# Substitutions in a helical minibinder against a DUF3231 family protein

The site on this DUF3231 family protein from Bacillaceae posed a problem of mixed chemistry. A binder had to cover a long helical surface of aliphatic, aromatic and methionine side chains while accommodating the charged and polar groups among them.

Target sequence: MGDVRPLHALEIAHLYDNLETNVTSKALVMAFSQVTKTKKIRELFIKGEELTYKAIEGYIKKLHNDNLPSPELIDHLVTTSTSSPFSDKLMVFHKMDMFSMRVRNFGNSVAVNGRRDLALMYADFLKDISGFVHYAADIMIENGWMETPPEAADREDLSSK

Starting minibinder, 81 residues: HSLSPAQQVVGGPLQDLLNLIEVLIKAVFEMTDPKEKKEAFDKIAEKLKLVIETYKDAKIKPDEEQLERIRKNLKELEKQV

The predicted pose of the binder on its target:
């Protein structure tokens, strides 16, 4: 890491905000991985948990390099239950919605940030999140969840039968 | 044409990723260390391709005006790295 200035207050606030949301999201995805009945969807949630942990480590490292404290993980609050009222489809949809919020938080953090090592960190997280979104889309396609909107061709098929 | 619920669920993060890429490019333009600048450029360029591929696979149309703006900015940034 090259020589960088200390974090200023707004950058610190964004690091803590991002860290808080990622800590909560990690615990939730861990819970989803415990209750899903499908191996491939469990692998998606495990991958999501790993990416979230990597982001948490990145945020913590930036705080610690500037002699600032970090909060603890909350994984210990996750129960060991293997039963869930949520379908796999609903859990995958919920995780994708959480990613959308997280990506917006990254964009806001970059927009106010002047420190180059934070920009590099957020660029690295771009790599991880885009890969996850691609993998989740593949799963949705494989499960037939990606419904095709009505088009002229679909109307013709109906009328001809 | 309207998007299915699953396409909306994928489309939201894809749009947010394009917005993030555009902001990151602006931040990278301001970087002074050529080694870090090139590293950031390579990561952004690589992942723009993956985002576009995901739009195509999901059959979701991206904002073409935004994409053209991003491509122009990346081409300009490439001259500096």
């Amino acid at each position: 890491m090259g020589d960088v200035r200390p974090l200023h207050a707004l950058e610190i606030a964004h690091l803590y905000d991002n860290l808080e949301t990622n800590v909560t999201s990690k615990a939730l995805v861990m819970a989803f991985s415990q209750v899903t009945k499908t191996k491939k969807i469990r692998e998606l949630f495990i991958k999501g948990e790993e990416l979230t942990y990597k982001a948490i480590e990145g945020y913590i490292k930036k705080l610690h390099n500037d002699n600032l404290p970090s909060p603890e993980l909350i994984d210990h609050l996750v129960t060991t239950s293997t039963s869930s009222p949520f379908s796999d489809k609903l859990m995958v949809f919920h995780k994708m919605d959480m990613f959308s919020m997280r990506v917006r938080n990254f964009g806001n953090s970059v927009a106010v940030n002047g420190r180059r090592d934070l920009a590099l960190m957020y660029a690295d997280f771009l790599k991880d999140i885009s890969g996850f979104v691609h993998y989740a889309a593949d799963i949705m396609i494989e499960n037939g969840w990606m419904e095709t909107p009505p088009e002229a061709a679909d109307r013709e098929d109906l009328s001809s039968k | 044409h309207s998007l299915s619920p699953a396409q909306q669920v994928v489309g939201g993060p894809l749009q947010d990723l394009l917005n993030l890429i555009e902001v990151l490019i602006k931040a990278v333009f301001e970087m002074t260390d050529p080694k870090e600048k090139k590293e950031a450029f390579d990561k952004i360029a690589e992942k723009l391709k993956l985002v576009i591929e995901t739009y195509k696979d999901a059959k979701i149309k991206p904002d073409e005006e935004q994409l053209e703006r991003i491509r122009k900015n990346l081409k300009e940034l490439e001259k500096q790295v």

All structures and effects on binding described here were computed, and none was measured. In the starting model, binder helix 1 lay along the largely nonpolar stretch from target Phe93 to Val110, while helix 2 met a more polar strip that included target Arg116, Asp124, His134 and Asp138. Each mutant was made from the best design so far, called the incumbent, and compared with it. Substitutions always refer to the binder.

## Leu14Gln

Leu14Gln decreased predicted affinity. Leu14, on helix 1, had rested against target Val133, and the mutant could not be placed reliably on the target. A polar amide probably made a poor partner for valine, whose side chain offers no hydrogen bonds.

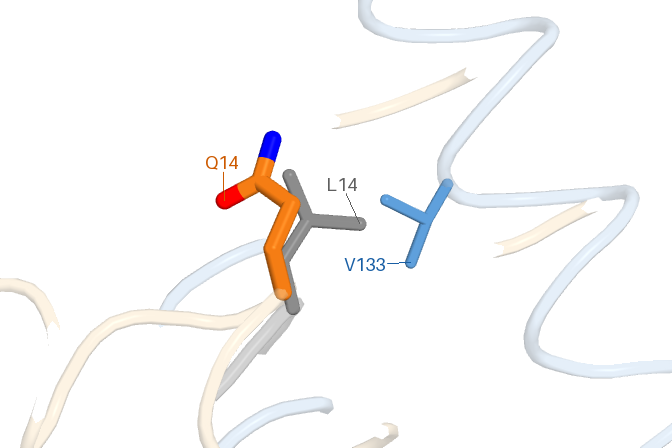
Leu14Gln laid onto the earlier design's pose beside target Val133, with the old side chain in gray, the new one in orange and the target in blue. Each close-up shows one of several predicted models, with close polar atoms joined by dashes; some don't hold up in repeat predictions, and the text doesn't count them.

## Ala6Val

The Ala6Val mutant was predicted to bind worse. Near the start of helix 1, Ala6 had nestled against target Phe93, Trp145 and Met146. With valine the binding mode became uncertain, suggesting that these bulky neighbours left room for little more than a methyl group.

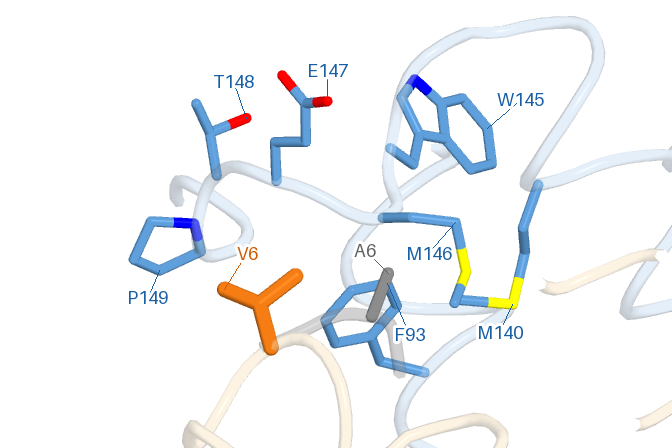
Ala6Val among target residues including Phe93, Met140, Trp145 and Met146.

## Val23Phe

Val23Phe was predicted to be deleterious. Val23 had contacted target Val110 and Ala111 from the far end of helix 1, and the mutant gave no dependable complex. The ring may have been too large for a spot where the helices approached closely.

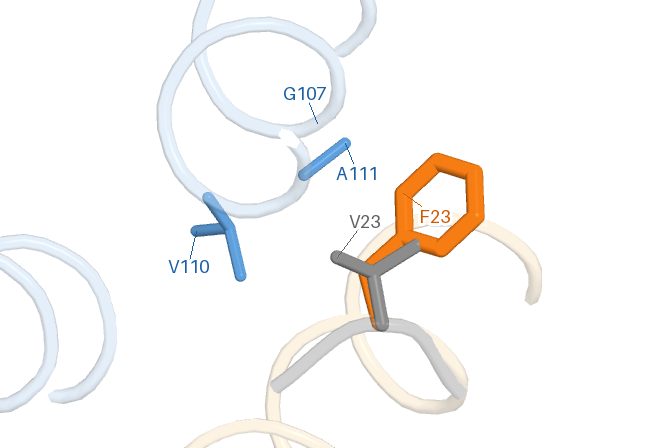
Val23Phe opposite target Gly107, Val110 and Ala111.

## Pro13Leu

Pro13Leu increased predicted affinity, and this mutant became the incumbent. On helix 1, proline had reached target Met96 and Ser100. Leucine kept both and extended to target Phe99, Val103 and Val133. Elsewhere, binder Ala58 gained contact with target Met146, and binder Val10 lost target Ala137. Leucine probably filled a hydrophobic space, and it may also have steadied the helix by supplying the backbone NH that proline lacks.

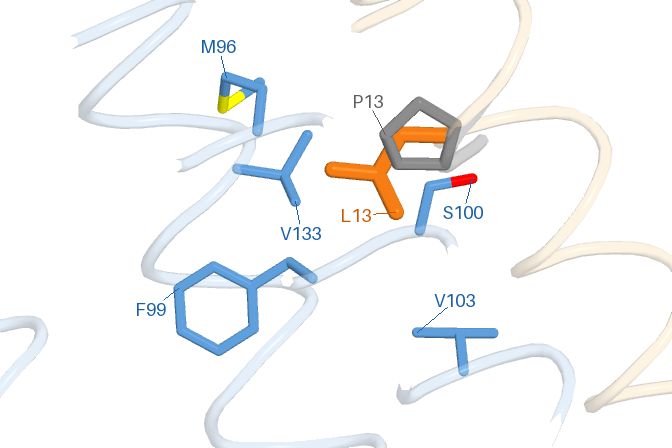
Pro13Leu with target Met96, Phe99, Ser100, Val103 and Val133.

## Leu17Tyr

With Leu17Tyr, predicted affinity decreased sharply. In the incumbent, Leu17 sat midway along helix 1 against target Val103 and Val133, whereas the mutant had no trustworthy placement. Either the bulk of the ring or burial of its hydroxyl could have been responsible.

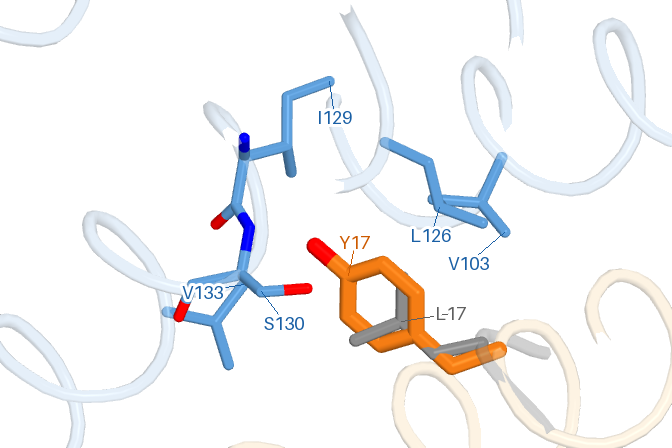
Leu17Tyr near target Val103, Leu126, Ile129, Ser130 and Val133.

## Leu50Arg + Ala58Phe

Leu50Arg + Ala58Phe was predicted to bind far worse. On helix 2, Leu50 had lain against target Ser130 and His134, and Ala58 against target Met146. The mutant's position on the target was unresolved. A partly buried charge or a crowded ring could explain this, but the two effects could not be separated.

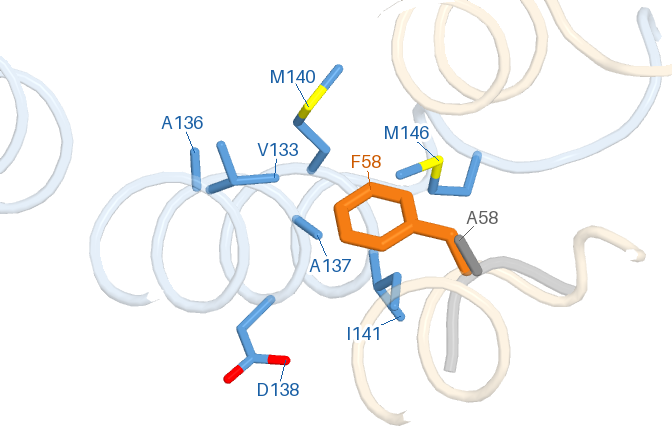
Ala58Phe laid onto the earlier design's pose, near target residues including Ala137, Met140, Ile141 and Met146.

## Leu17Phe

Leu17Phe was predicted to be strongly deleterious. No credible arrangement replaced leucine's packing against target Val103 and Val133. Because phenylalanine lacks tyrosine's hydroxyl, the likelier problem in both mutants was the size and flat shape of the ring.

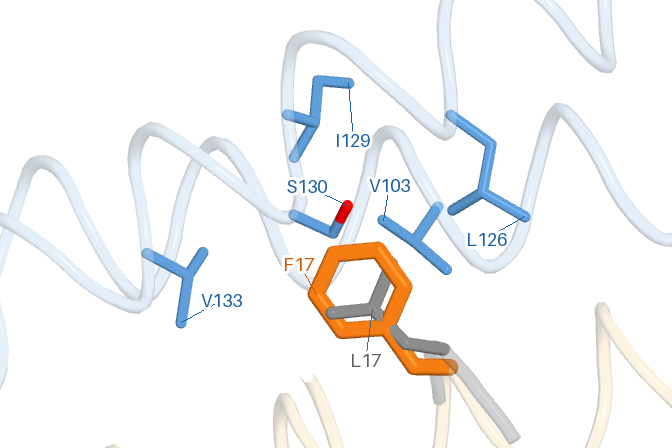
Leu17Phe with target Val103, Leu126, Ile129, Ser130 and Val133.

## Ala6Lys + Lys43His

Ala6Lys + Lys43His greatly decreased predicted affinity and left the binding mode undefined. Ala6 had occupied the niche formed by target Phe93, Trp145 and Met146, while Lys43 on helix 2 had made a salt bridge with target Asp124. A poor fit for lysine in that niche would agree with the valine result, although removing the ion pair may also have mattered.

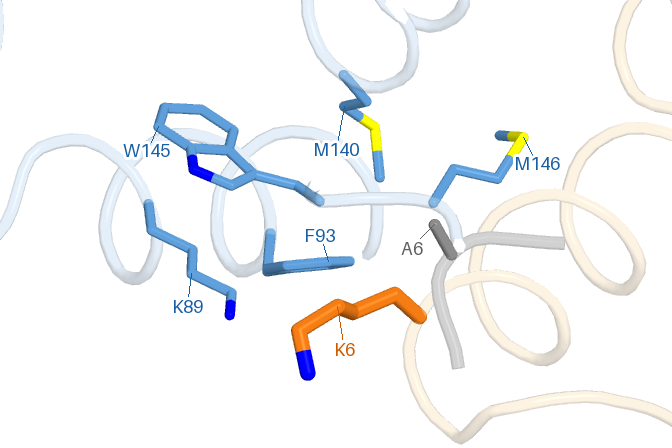
Ala6Lys beside target Lys89, Phe93, Met140, Trp145 and Met146.

## Leu24Ala + Asp57Pro

Much weaker binding was predicted for Leu24Ala + Asp57Pro. Leu24 on helix 1 had fitted among target Val110, Tyr122, Ala123 and Leu126, and Asp57 on helix 2 had sat near the like charge of target Asp138. No reliable complex emerged. Alanine may have left a cavity and proline may have distorted the helix, outweighing any relief of repulsion.

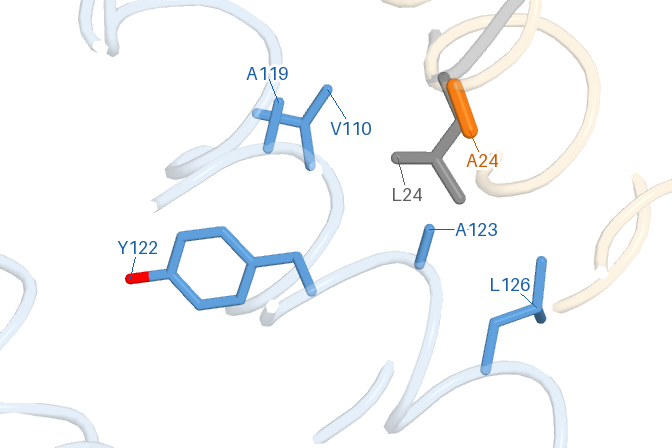
Leu24Ala with target Val110, Ala119, Tyr122, Ala123 and Leu126.

## Leu24Met

The Leu24Met mutant was predicted to bind worse. Methionine still reached target Val110, Tyr122 and Ala123 but no longer touched Leu126. Branched leucine apparently filled this patch better than a slimmer, more flexible chain.

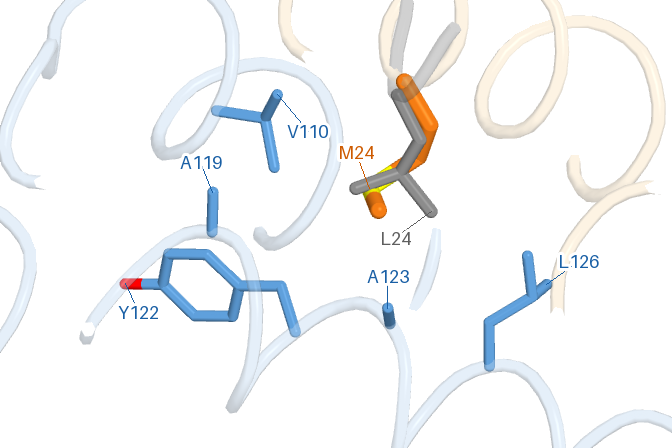
Leu24Met facing target Val110, Ala119, Tyr122, Ala123 and Leu126.

## Thr54Leu

Predicted affinity decreased with Thr54Leu. On helix 2, threonine's hydrogen bond to target His134 gave way to nonpolar contact with target Val133 and His134. Binder Leu17 lost target Val133, binder Leu24 lost target Tyr122, and binder Asp57 was no longer close to target Asp138. The added packing and charge separation seemingly did not repay the losses.

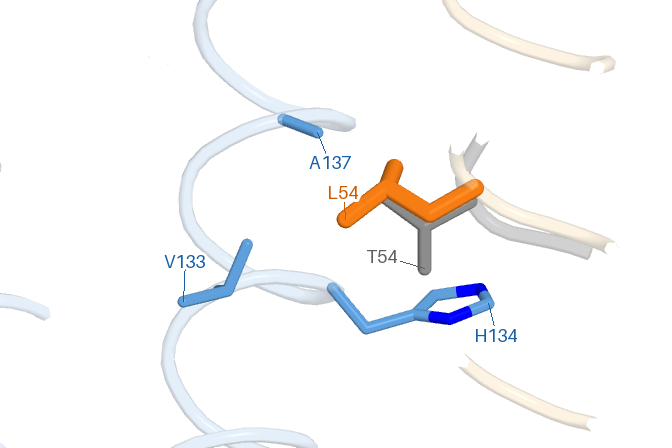
Thr54Leu next to target Val133, His134 and Ala137.

## Glu36Ile + Lys47Tyr

Glu36Ile + Lys47Tyr, both on helix 2, was predicted to be roughly neutral and was not carried forward. Ile36 still touched target Arg116 but gave up the salt bridge to it, along with contact to target Leu120. Tyr47 lay against target Leu126 and Lys127, where lysine had met Lys127 and Ser130. Among other shifts, binder Leu17 exchanged target Val133 for Leu126. Gains and losses may have cancelled, or both substitutions may have mattered little.

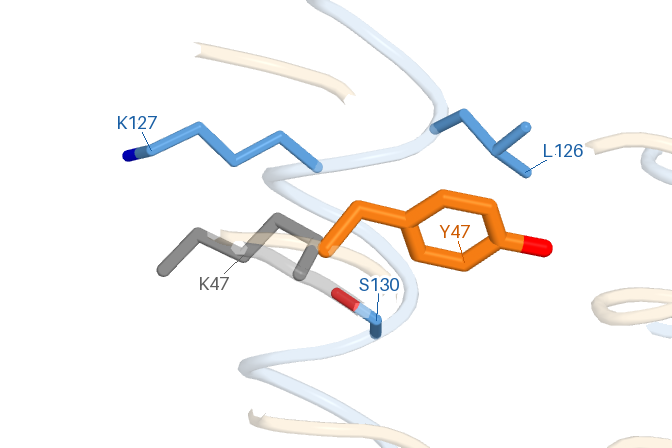
Lys47Tyr with target Leu126, Lys127 and Ser130.

## Ser4Lys + Glu36Gln

Ser4Lys + Glu36Gln caused a large decrease in predicted affinity. Ser4, in the loop before helix 1, had hydrogen-bonded to the backbone of target Met146, whereas lysine only grazed target Phe93 and Asp97. Gln36 kept target Leu120 but lost Arg116 and its salt bridge. Binder Ala6 also parted from target Trp145, and binder Ala58 from target Met146. Since the previous mutant had tolerated losing the same salt bridge, Ser4Lys was the likelier cause, though it was never tested alone.

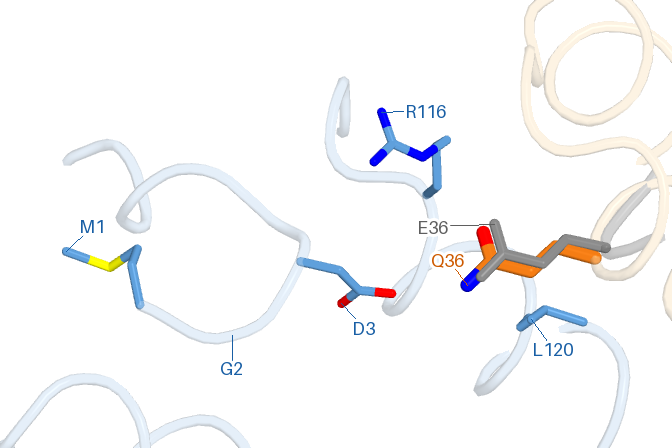
Glu36Gln near target residues including Arg116 and Leu120.

## Thr54Asn + Asp57Lys

Thr54Asn + Asp57Lys was predicted to be beneficial, and both substitutions joined Pro13Leu in the incumbent. Where aspartate had faced a like charge, Lys57 formed a salt bridge with target Asp138. It also hydrogen-bonded to target His134 and lay across Ala137 and Ile141. Asn54 contacted target Val133 and His134, without threonine's hydrogen bond in this model. A few contacts elsewhere lapsed, including that of binder Leu24 with target Tyr122. Charge complementarity offered a plausible explanation, but the gain could be assigned only to the pair.

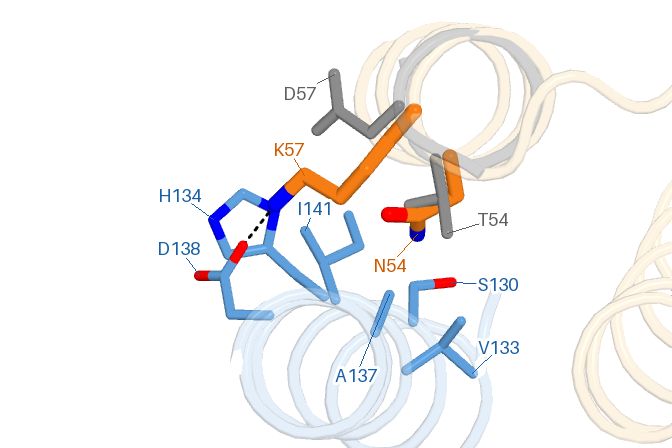
Thr54Asn + Asp57Lys with target Ser130, Val133, His134, Ala137, Asp138 and Ile141.

## Leu13Phe

The Leu13Phe mutant was predicted to bind far worse. In the incumbent, Leu13 was surrounded by target Met96, Phe99, Ser100, Val103, Ile129 and Val133, and phenylalanine yielded no convincing complex. The pocket that proline seemed to underfill was probably too tight for an aromatic ring.

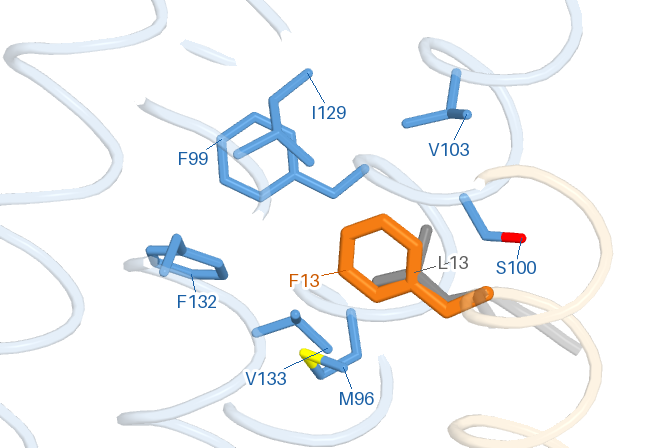
Leu13Phe among target residues including Met96, Phe99, Val103, Ile129, Phe132 and Val133.

## Val9Leu

Val9Leu lowered predicted affinity. On helix 1, leucine retained valine's contacts with target Phe93 and Met96 and added target Asp97, while binder Met31 gained target Arg116. The contacts gave no clear explanation, although bringing a nonpolar group against a carboxylate may have carried a cost.

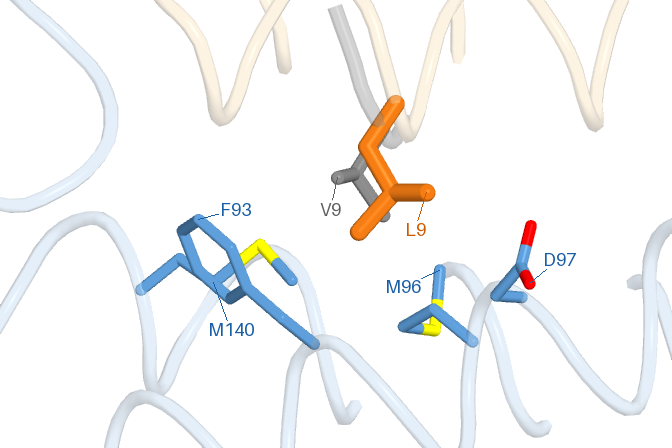
Val9Leu beside target Phe93, Met96, Asp97 and Met140.

## Lys47Gly

Lys47Gly greatly increased predicted affinity and was taken into the incumbent. Lysine had leaned on target Leu126 and Lys127, whereas glycine made only glancing contact with target Leu126 and Ser130. Binder Leu24 regained target Tyr122, binder Glu39 reached target Leu120, and binder Met31 moved from target Leu120 to Arg116.

Removing the side chain may have let the helices settle together, which would fit the lack of gain in the mutant carrying bulky Tyr47. It also took a positive charge away from target Lys127. Still, the contacts did not fully explain so large an effect, particularly as glycine usually destabilizes helices.

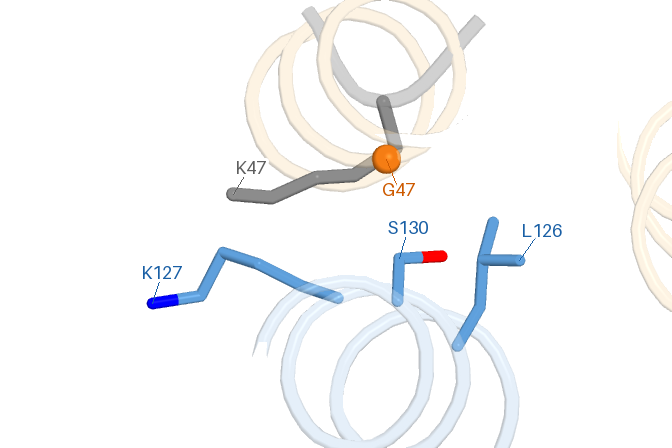
Lys47Gly opposite target Leu126, Lys127 and Ser130.

## Asp16Leu

Asp16Leu left predicted affinity essentially unchanged, so the incumbent stood. On helix 1, Asp16 had hydrogen-bonded to target Ser100, touched Val103 and formed a salt bridge with Arg104. Leucine simply rested against target Ser100 and Val103. These polar bonds may have been worth little more than the cost of removing water from the groups involved.

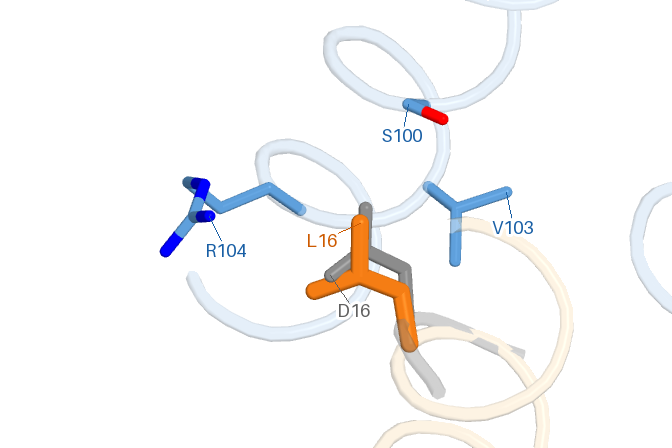
Asp16Leu with target Ser100, Val103 and Arg104.

## The resulting design

The best design carried Pro13Leu + Lys47Gly + Thr54Asn + Asp57Lys and was predicted to bind far better than the start. Its interface was modelled with confidence, and in it binder Asn54 hydrogen-bonded to both target His134 and the backbone of target Ser130.

Final sequence: HSLSPAQQVVGGLLQDLLNLIEVLIKAVFEMTDPKEKKEAFDKIAEGLKLVIENYKKAKIKPDEEQLERIRKNLKELEKQV

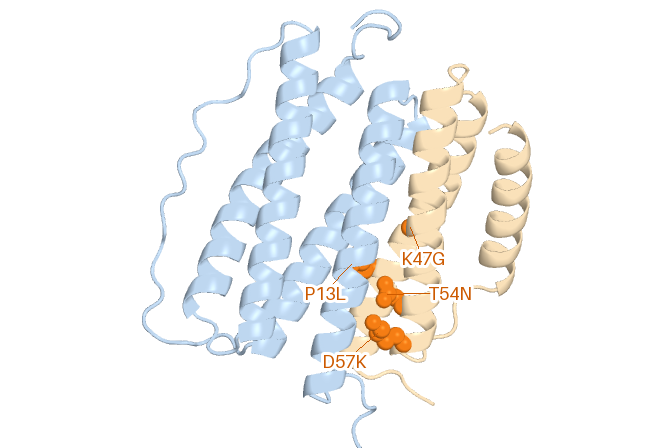
The whole final complex, with the target in pale blue, the binder in pale orange and the side chains that differ from the start as orange spheres.

## What the target wants from a binder

The predictions favored a closely fitted aliphatic face on binder helix 1. Leucine suited position 13, in the pocket around target Phe99, Val103 and Val133, as well as positions 17 and 24 near target Leu126. Binder Val10, Leu20 and Ile21 completed this face but were not varied. Smaller residues were preferred toward the ends, with alanine at 6 and valine at 9 and 23.

On helix 2, the predictions favored glycine at 47 and the combination of asparagine at 54 with lysine at 57, which complemented target His134 and Asp138. The best design also kept binder Ser4 bonded to the backbone of target Met146 and binder Lys43 paired with target Asp124, though neither was tested alone. The salt bridges from binder positions 16 and 36 appeared more dispensable, since each was lost in a mutant predicted to be neutral.

The predictions argued against aromatic rings at binder positions 13, 17 and 23, extra bulk at 6 and 9, glutamine at 14, methionine at 24 and leucine at 54. Overall, they favored side chains matched in size and shape to the nonpolar surface, with complementary polar groups alongside it.